User: The target is ABC-three component system middle component 6 from Micrococcales, possibly just one domain of it: MTIGSEILEELREPTSVSALWERYNARQRSAAKSRRITFDWFSLALAALYAMRLVDTSDSGYIRRAHVS

The starting binder is a nanobody: DVQLVESGGGLVHPGGSLRLSCAASGRLGSRDVLGWFRQAPGKDREFVAAINWSGGSTYYADSVQGRFTISRDNDKNSVYLQMNSLKPEDTAVYYCAAIRYSSSGSGDILSLYWGRGTQVTVSS

Co-folded model of the target and the binder:
């Protein structure tokens, strides 16, 4: 499971970047992972999802899953 | 806003190396992500590598990890992709992309800029 798919799992509704990070980071803590990603790495993964059109943003700055097909 | 120009593509034999360059014309900010994507004929565009412009953290697709290296030169406003141990499966048009985070209200907006692409062909 990639970090990109983990981000998409947290996007059940339009969510700000900061709120999405908080949810993702809480998931890392509860999973007791030996390696935790940083916010910089999270932002790279989110940017990649956006470039691949898997997420988009509203004018008010909320992230959401992009429409598929 | 930001214009991106790729160069360095070409034809190489399997196992060879190429270095792609992406020159940006325009101001790159501390929240910008630069990356490389590729599109092979008949396939969707796929992620290759990305770098935070300010902090220099990097991220790679599994298929290129250990073979490709993304880097940046802030003075030249440029991003590079060193491609080693090239395989026929790496054949594609390679695109430079910039992804910008901008504040909007209490949230953030992402903006996306693409270069025109440079062809990389790996063939015996």
């Amino acid at each position: 499971m990639t970090i990109g798919s983990e981000i998409l799992e947290e996007l059940r509704e339009p969510t700000s970047v900061s709120a999405l990070w908080e949810r993702y980071n809480a998931r890392q803590r509860s999973a007791a992972k030996s390696r935790r990603i940083t916010f910089d790495w999270f932002s790279l993964a989110l940017a990649a999802l956006y470039a691949m059109r898997l997420v988009d943003t509203s004018d008010s700055g909320y992230i959401r899953r992009a429409h598929v097909s | 806003d930001v214009q991106l120009v790729e160069s360095g593509g070409g034809l190489v034999h399997p196992g060879g190396s190429l270095r792609l360059s992406c020159a940006a014309s325009g101001r790159l900010g501390s929240r910008d992500v630069l990356g490389w994507f590729r599109q092979a004929p008949g396939k969707d565009r796929e992620f290759v590598a990305a770098i935070n412009w300010s902090g220099g953290s990097t991220y790679y697709a599994d298929s290129v990890q250990g073979r490709f290296t993304i880097s940046r030169d802030n003075d030249k406003n440029s991003v590079y992709l060193q491609m080693n141990s090239l395989k026929p499966e790496d054949t594609a048009v390679y695109y430079c992309a910039a992804i910008r985070y901008s504040s909007s209200g209490s949230g953030d907006i992402l903006s996306l800029y693409w270069g025109r692409g440079t062809q990389v062909t790996v063939s015996s």

Where does it sit?

Advisor: It covers a largely hydrophobic helical stretch of the target, from Trp41 to Met52, while its CDR3 loop also reaches target Val17 and the strands around Thr57 and Gly61. All structures and outcomes here are computed rather than measured, with changes in binding reflecting how a structure prediction model rates each variant's interface. Numbering runs sequentially along each chain and follows no antibody scheme.

User: What happens with I99L and S111A?

Advisor: Both are in CDR3, where Ile99 rests on target Ala47 and Ala51, and Ser111 only grazes target Tyr50. This candidate is a far poorer predicted binder than the start, and both edits are dropped. The model cannot place it reliably, so there are no new contacts to read. Leucine's different branching may fit the flat alanine patch badly, but neither edit is tested alone.

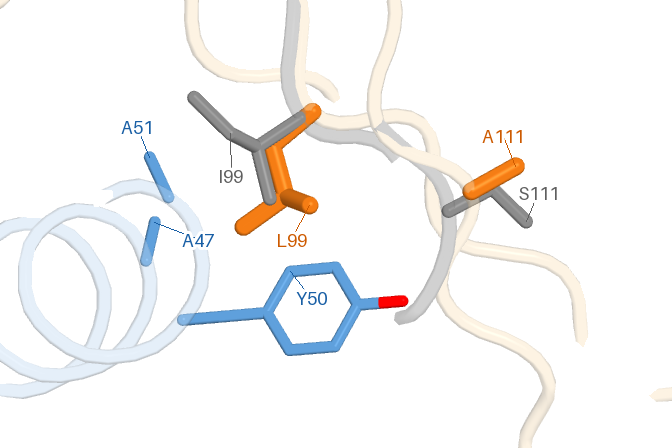
I99L and S111A are laid onto the earlier pose near target Ala47, Tyr50 and Ala51, with old side chains gray, new ones orange and target residues blue. The close-ups each come from a single predicted structure, whose polar contacts are dashed; the text goes by what most predictions agree on, which may be fewer bonds.

User: What about S104R?

Advisor: Ser104 in CDR3 hydrogen-bonds to the backbone of target Asp59. The edit is predicted to be advantageous, making this the best design so far. Arginine keeps that bond and also lies against target Ser60 and Gly61. Its length probably lets it cover more of this loop, and its positive charge may suit the nearby aspartate.

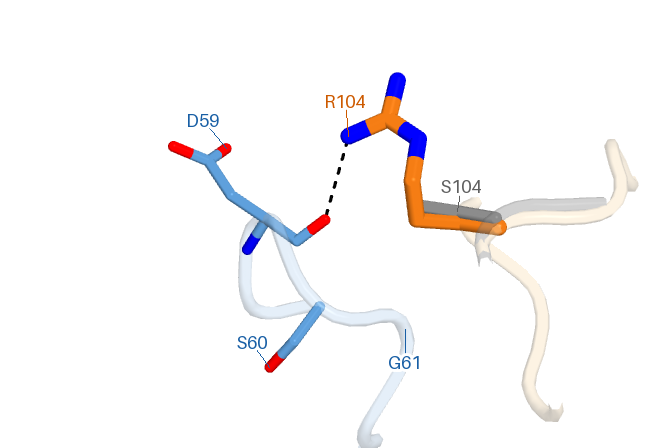
S104R is shown beside target Asp59, Ser60 and Gly61.

User: And G29L with L112A?

Advisor: Gly29 in CDR1 has no consistent target contact, while Leu112 in CDR3 touches target Tyr50 and Ala51. The candidate is a better predicted binder, so both edits carry forward. Leu29 finds no lasting partner either, Ala112 touches only Tyr50, and the backbone of binder Leu110 gains a hydrogen bond to target Thr57. A smaller residue at 112 may let CDR3 settle closer, though G29L could also contribute.

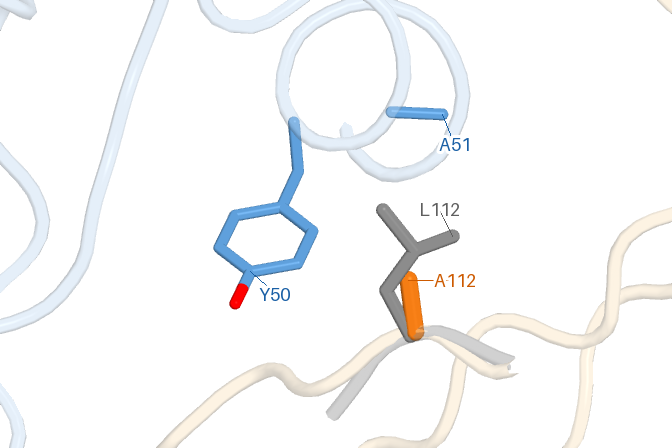
L112A is shown with target Tyr50 and Ala51.

User: How do N52H and Y101I fare?

Advisor: Asn52 in CDR2 contacts target Leu44. Tyr101 in CDR3 nestles against target Val17, Ser43 and Leu46 and hydrogen-bonds to the backbone of Ser43 and Ala47. The predicted effect is strongly negative, and neither edit stays.

His52 adds hydrogen bonds to target Ser43 and the Asp40 backbone, but Ile101 only brushes Val17 and Leu46. Binder Arg104 also loses its hold on target Asp59 and Ser60. Losing tyrosine's ring and hydroxyl is the likelier cause, although the pairing leaves that open.

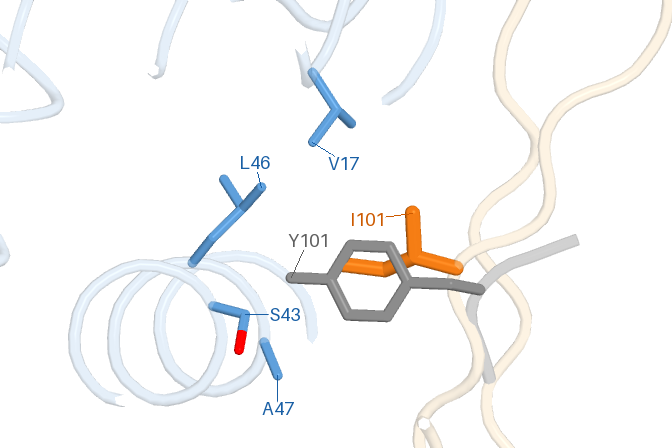
Y101I is shown among target Val17, Ser43, Leu46 and Ala47.

User: What does D108E do?

Advisor: Asp108 in CDR3 touches target Val17 and shares a backbone-to-backbone hydrogen bond with target Gly61. The edit is predicted to be tolerated, with no clear gain, so aspartate stays. Glutamate keeps the bond but gives up Val17. Elsewhere, binder Arg104 gains contact with target Asp59, and binder Tyr101 loses its bond to target Ala47. The main chain may matter more than the side chain at 108.

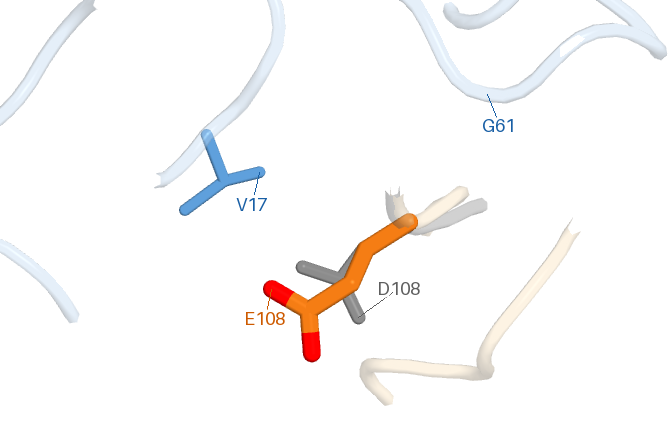
D108E is shown with target Val17 and Gly61.

User: What about Y59M together with S102T?

Advisor: In the best design so far, Tyr59 in CDR2 lies against target Ile3, Leu44 and Ala45, while Ser102 in CDR3 makes no regular contact. This candidate is more likely to bind, by the model, and both edits are kept. Met59 touches target Met1, Leu44 and Ala45, and Thr102 remains unengaged. Flexible methionine may mould to this hydrophobic patch better than a rigid ring, but its effect is not separated from that of S102T.

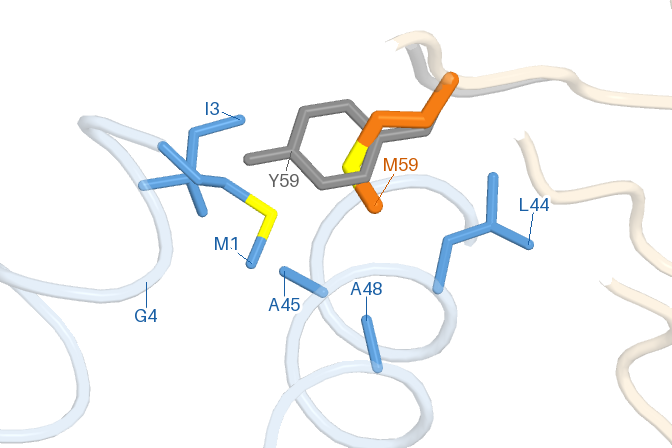
Y59M is shown near target Met1, Ile3, Leu44 and Ala45.

User: And L110F?

Advisor: Leu110 in CDR3 sits against target Tyr50 and Thr57, and its backbone hydrogen-bonds to both. The edit is predicted to be very damaging, so leucine remains. Phenylalanine reaches target Val17, Leu46 and Ile63 but loses Thr57. Binder Tyr101 lets go of target Ser43, and binder Thr58 loses a backbone hydrogen bond to target Trp41. The bulky ring seems to win its new contacts by shifting the rest of the interface.

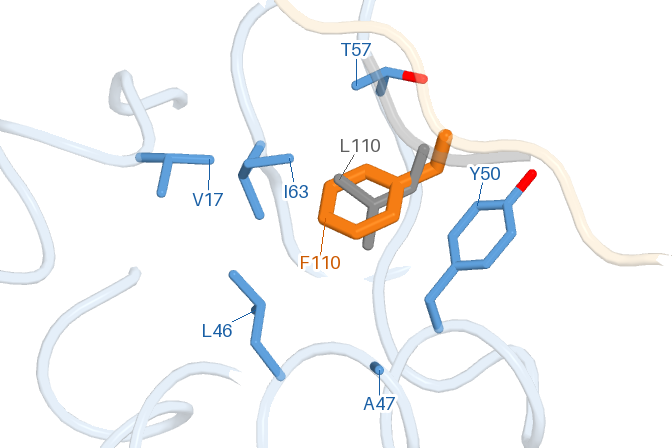
L110F is shown among target Val17, Leu46, Tyr50, Thr57 and Ile63.

User: How does I109R compare?

Advisor: Ile109 in CDR3 leans on target Thr57. With arginine, the candidate is a much poorer predicted binder and is set aside. Arg109 hardly reaches Thr57, and the same links to target Trp41 and Ser43 disappear. A compact hydrophobic side chain may brace the loop in a way that a long, charged one cannot.

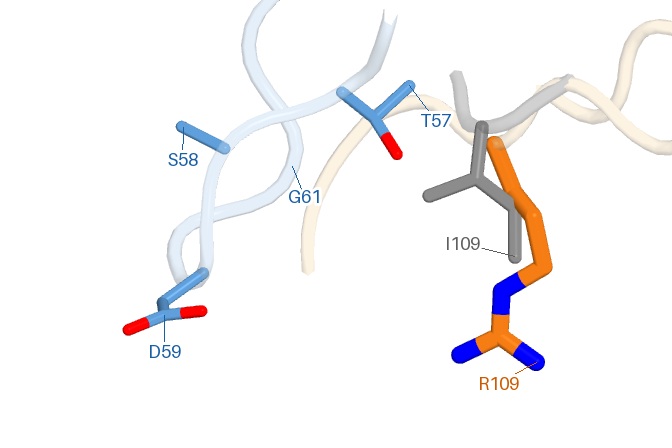
I109R is shown beside target Thr57, Ser58, Asp59 and Gly61.

User: What happens with M59Y and R104D?

Advisor: Binder Met59 touches target Met1, Leu44 and Ala45, and binder Arg104 now rests on target Ser60. By the model, this candidate is far less likely to bind, so the best design so far is unchanged. No dependable bound arrangement emerges. Aspartate at 104 could be repelled by target Asp59, and the returning tyrosine may add a cost of its own.

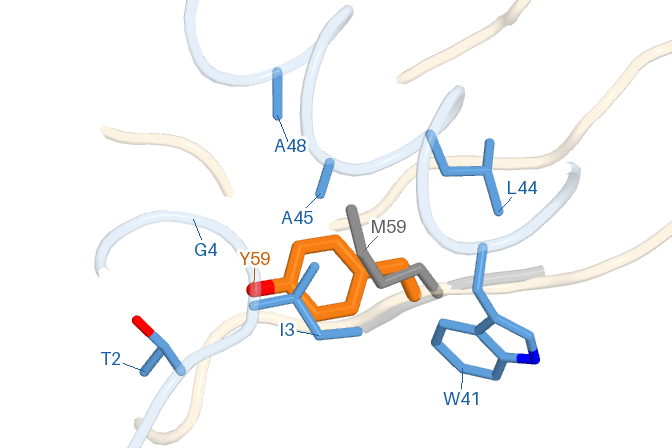
M59Y is shown near target Ile3, Trp41, Leu44 and Ala45.

User: And M59I alone?

Advisor: This replaces the same CDR2 methionine on target Met1, Leu44 and Ala45. The predicted effect is large and negative, and methionine stays. Isoleucine touches target Trp41 and Leu44 but misses Met1 and Ala45, and binder Thr58 loses its bond to Trp41. Hydrophobicity alone appears insufficient here, with a long, unbranched chain probably fitting better.

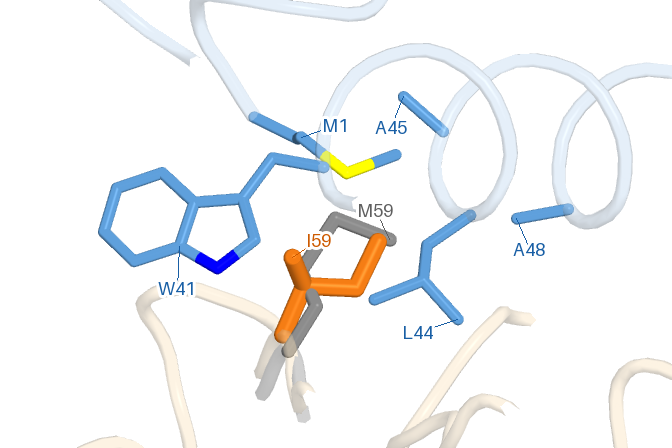
M59I is shown with target Met1, Trp41, Leu44 and Ala45.

User: What does I51Q do?

Advisor: Ile51 in CDR2 makes only glancing contact with target Leu44. The predicted effect is neutral, and the edit is not adopted. Glutamine is just as peripheral, while binder Ser57 trades its hydrogen bond to target Asp40 for simple contact. Position 51 probably contributes little directly.

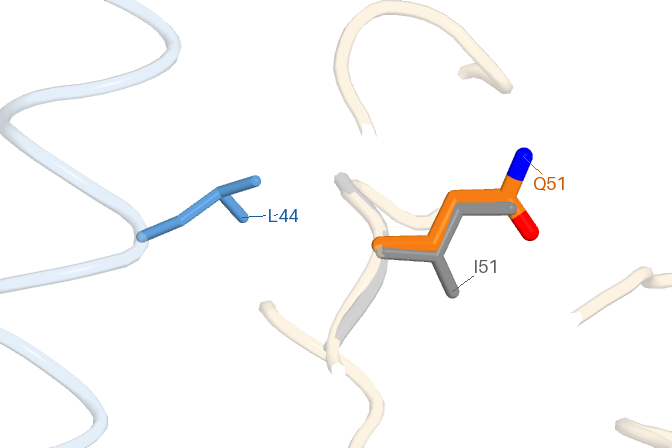
I51Q is shown near target Leu44.

User: What about L110I with A112V?

Advisor: Binder Leu110 holds target Tyr50 and Thr57 through both side chain and backbone, and binder Ala112 touches Tyr50. Together the edits are predicted to be highly damaging, and both are discarded. Ile110 adds target Ile63 but loses the hydrogen bond to Thr57, Val112 adds target Ala51, and binder Thr58 loses its bond to target Trp41. Both new side chains branch next to the backbone, which may distort this stretch of CDR3.

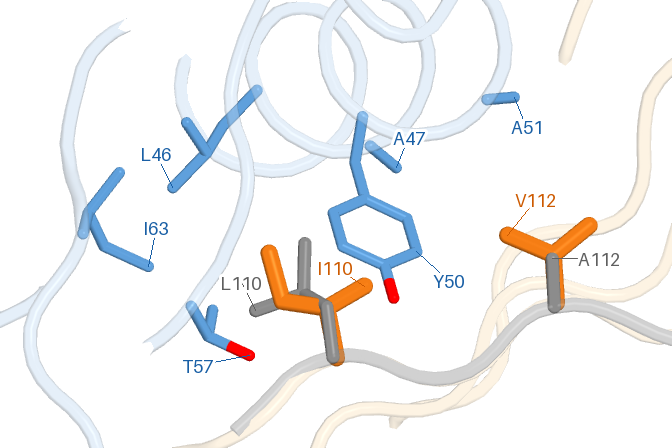
L110I and A112V are shown with target Tyr50, Ala51, Thr57 and Ile63.

User: How do S57K and L110R fare?

Advisor: Ser57 in CDR2 hydrogen-bonds to target Asp40, and binder Leu110 sits on target Tyr50 and Thr57. The result is a far poorer predicted binder, which is not kept. The model finds no convincing placement for it. Lysine might seem suited to Asp40, but arginine puts a charge in leucine's largely hydrophobic site, and either edit could be responsible.

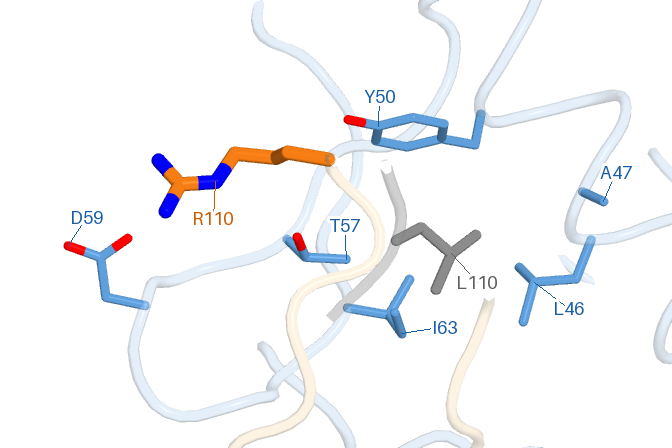
L110R is laid onto the earlier pose near target Leu46, Tyr50, Thr57 and Ile63.

User: And R104S with A112L?

Advisor: These restore the starting residues where binder Arg104 touches target Ser60 and binder Ala112 touches target Tyr50. The candidate is much less likely to bind, by the model, so arginine and alanine remain. Ser104 only skims target Asp59 and Ser60. Leu112 regains target Ala51, but binder Leu110 loses its backbone bond to target Thr57. That bond appeared alongside L112A, which suggests that bulk at 112 interferes with it.

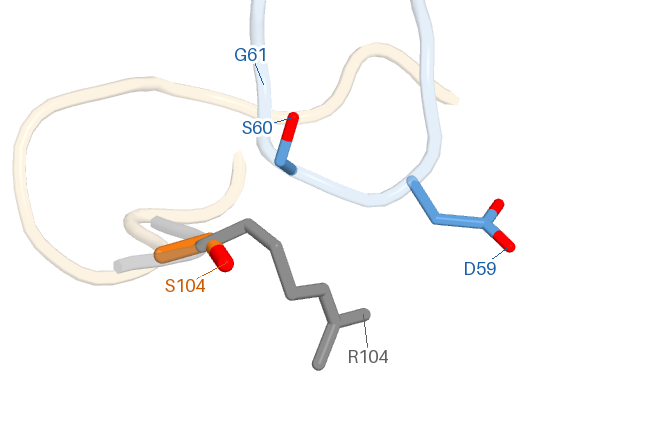
R104S is shown beside target Asp59, Ser60 and Gly61.

User: What does A112V do by itself?

Advisor: Binder Ala112 contacts only target Tyr50. The predicted effect is strongly negative, and alanine is retained. Valine touches the same residue, so the contacts do not explain the drop. A preference for a very small side chain would fit both the valine and the leucine candidates. It also means the earlier pairing with L110I says little about isoleucine at 110.

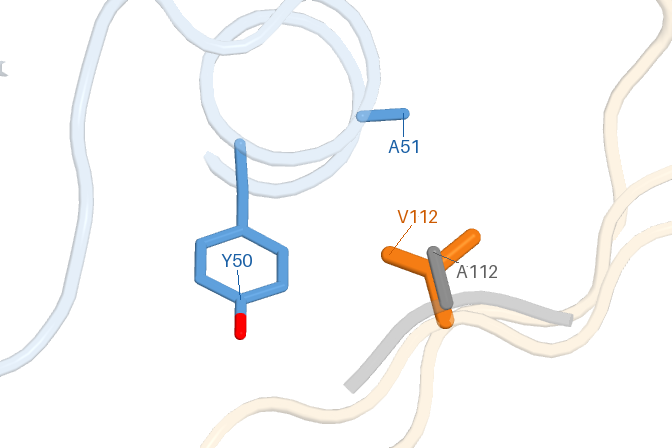
A112V is shown with target Tyr50 and Ala51.

User: What about M59Y with I99L?

Advisor: Binder Met59 covers target Met1, Leu44 and Ala45, and binder Ile99 covers target Ala47 and Ala51. The pair is predicted to be very damaging and is not carried forward. Both replacements keep those contacts, and Tyr59 adds target Ile3. However, binder Ser57 loses its bond to target Asp40, and binder Ala112 leaves target Tyr50. The new shapes may seat the nanobody differently, though their shares cannot be separated.

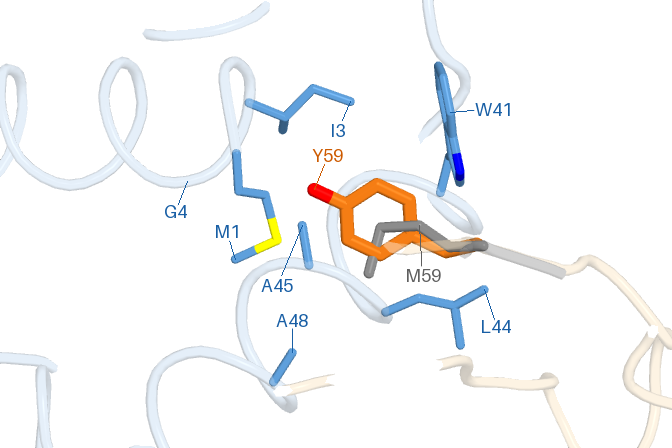
M59Y is shown among target Met1, Ile3, Leu44 and Ala45.

User: Which design comes out best overall?

Advisor: It is the one carrying G29L, Y59M, S102T, S104R and L112A: DVQLVESGGGLVHPGGSLRLSCAASGRLLSRDVLGWFRQAPGKDREFVAAINWSGGSTMYADSVQGRFTISRDNDKNSVYLQMNSLKPEDTAVYYCAAIRYTSRGSGDILSAYWGRGTQVTVSS

It is a far better predicted binder than the start, with moderate confidence in its modelled interface.

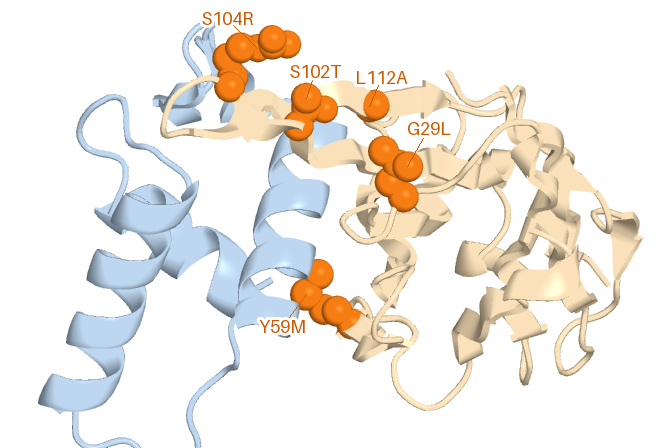
The whole final complex is shown with the target pale blue, the binder pale orange and side chains that differ from the start as orange spheres.

User: What does this target want from a binder?

Advisor: The predictions favor hydrophobic cover for the target helix from Leu44 to Met52, supplied by binder Val33, Phe37, Phe47, Ile99 and Trp114, with a flexible methionine at 59. At one edge, binder Ser57 and the Thr58 backbone hydrogen-bond to target Asp40 and Trp41.

In CDR3, they favor tyrosine at 101 to bond with the helix backbone, arginine at 104 against the loop around target Ser60, and a backbone bond from 108 to target Gly61. Around target Tyr50 and Thr57, they prefer isoleucine at 109, leucine at 110 and a small alanine at 112.

Single edits argue against isoleucine at 59, arginine at 109, phenylalanine at 110 and valine at 112. Paired edits warn, less certainly, against leucine at 99, losing Tyr101, aspartate at 104 and arginine at 110. Overall, the predictions favor a snug fit that preserves backbone hydrogen bonds over extra contacts gained through bulk.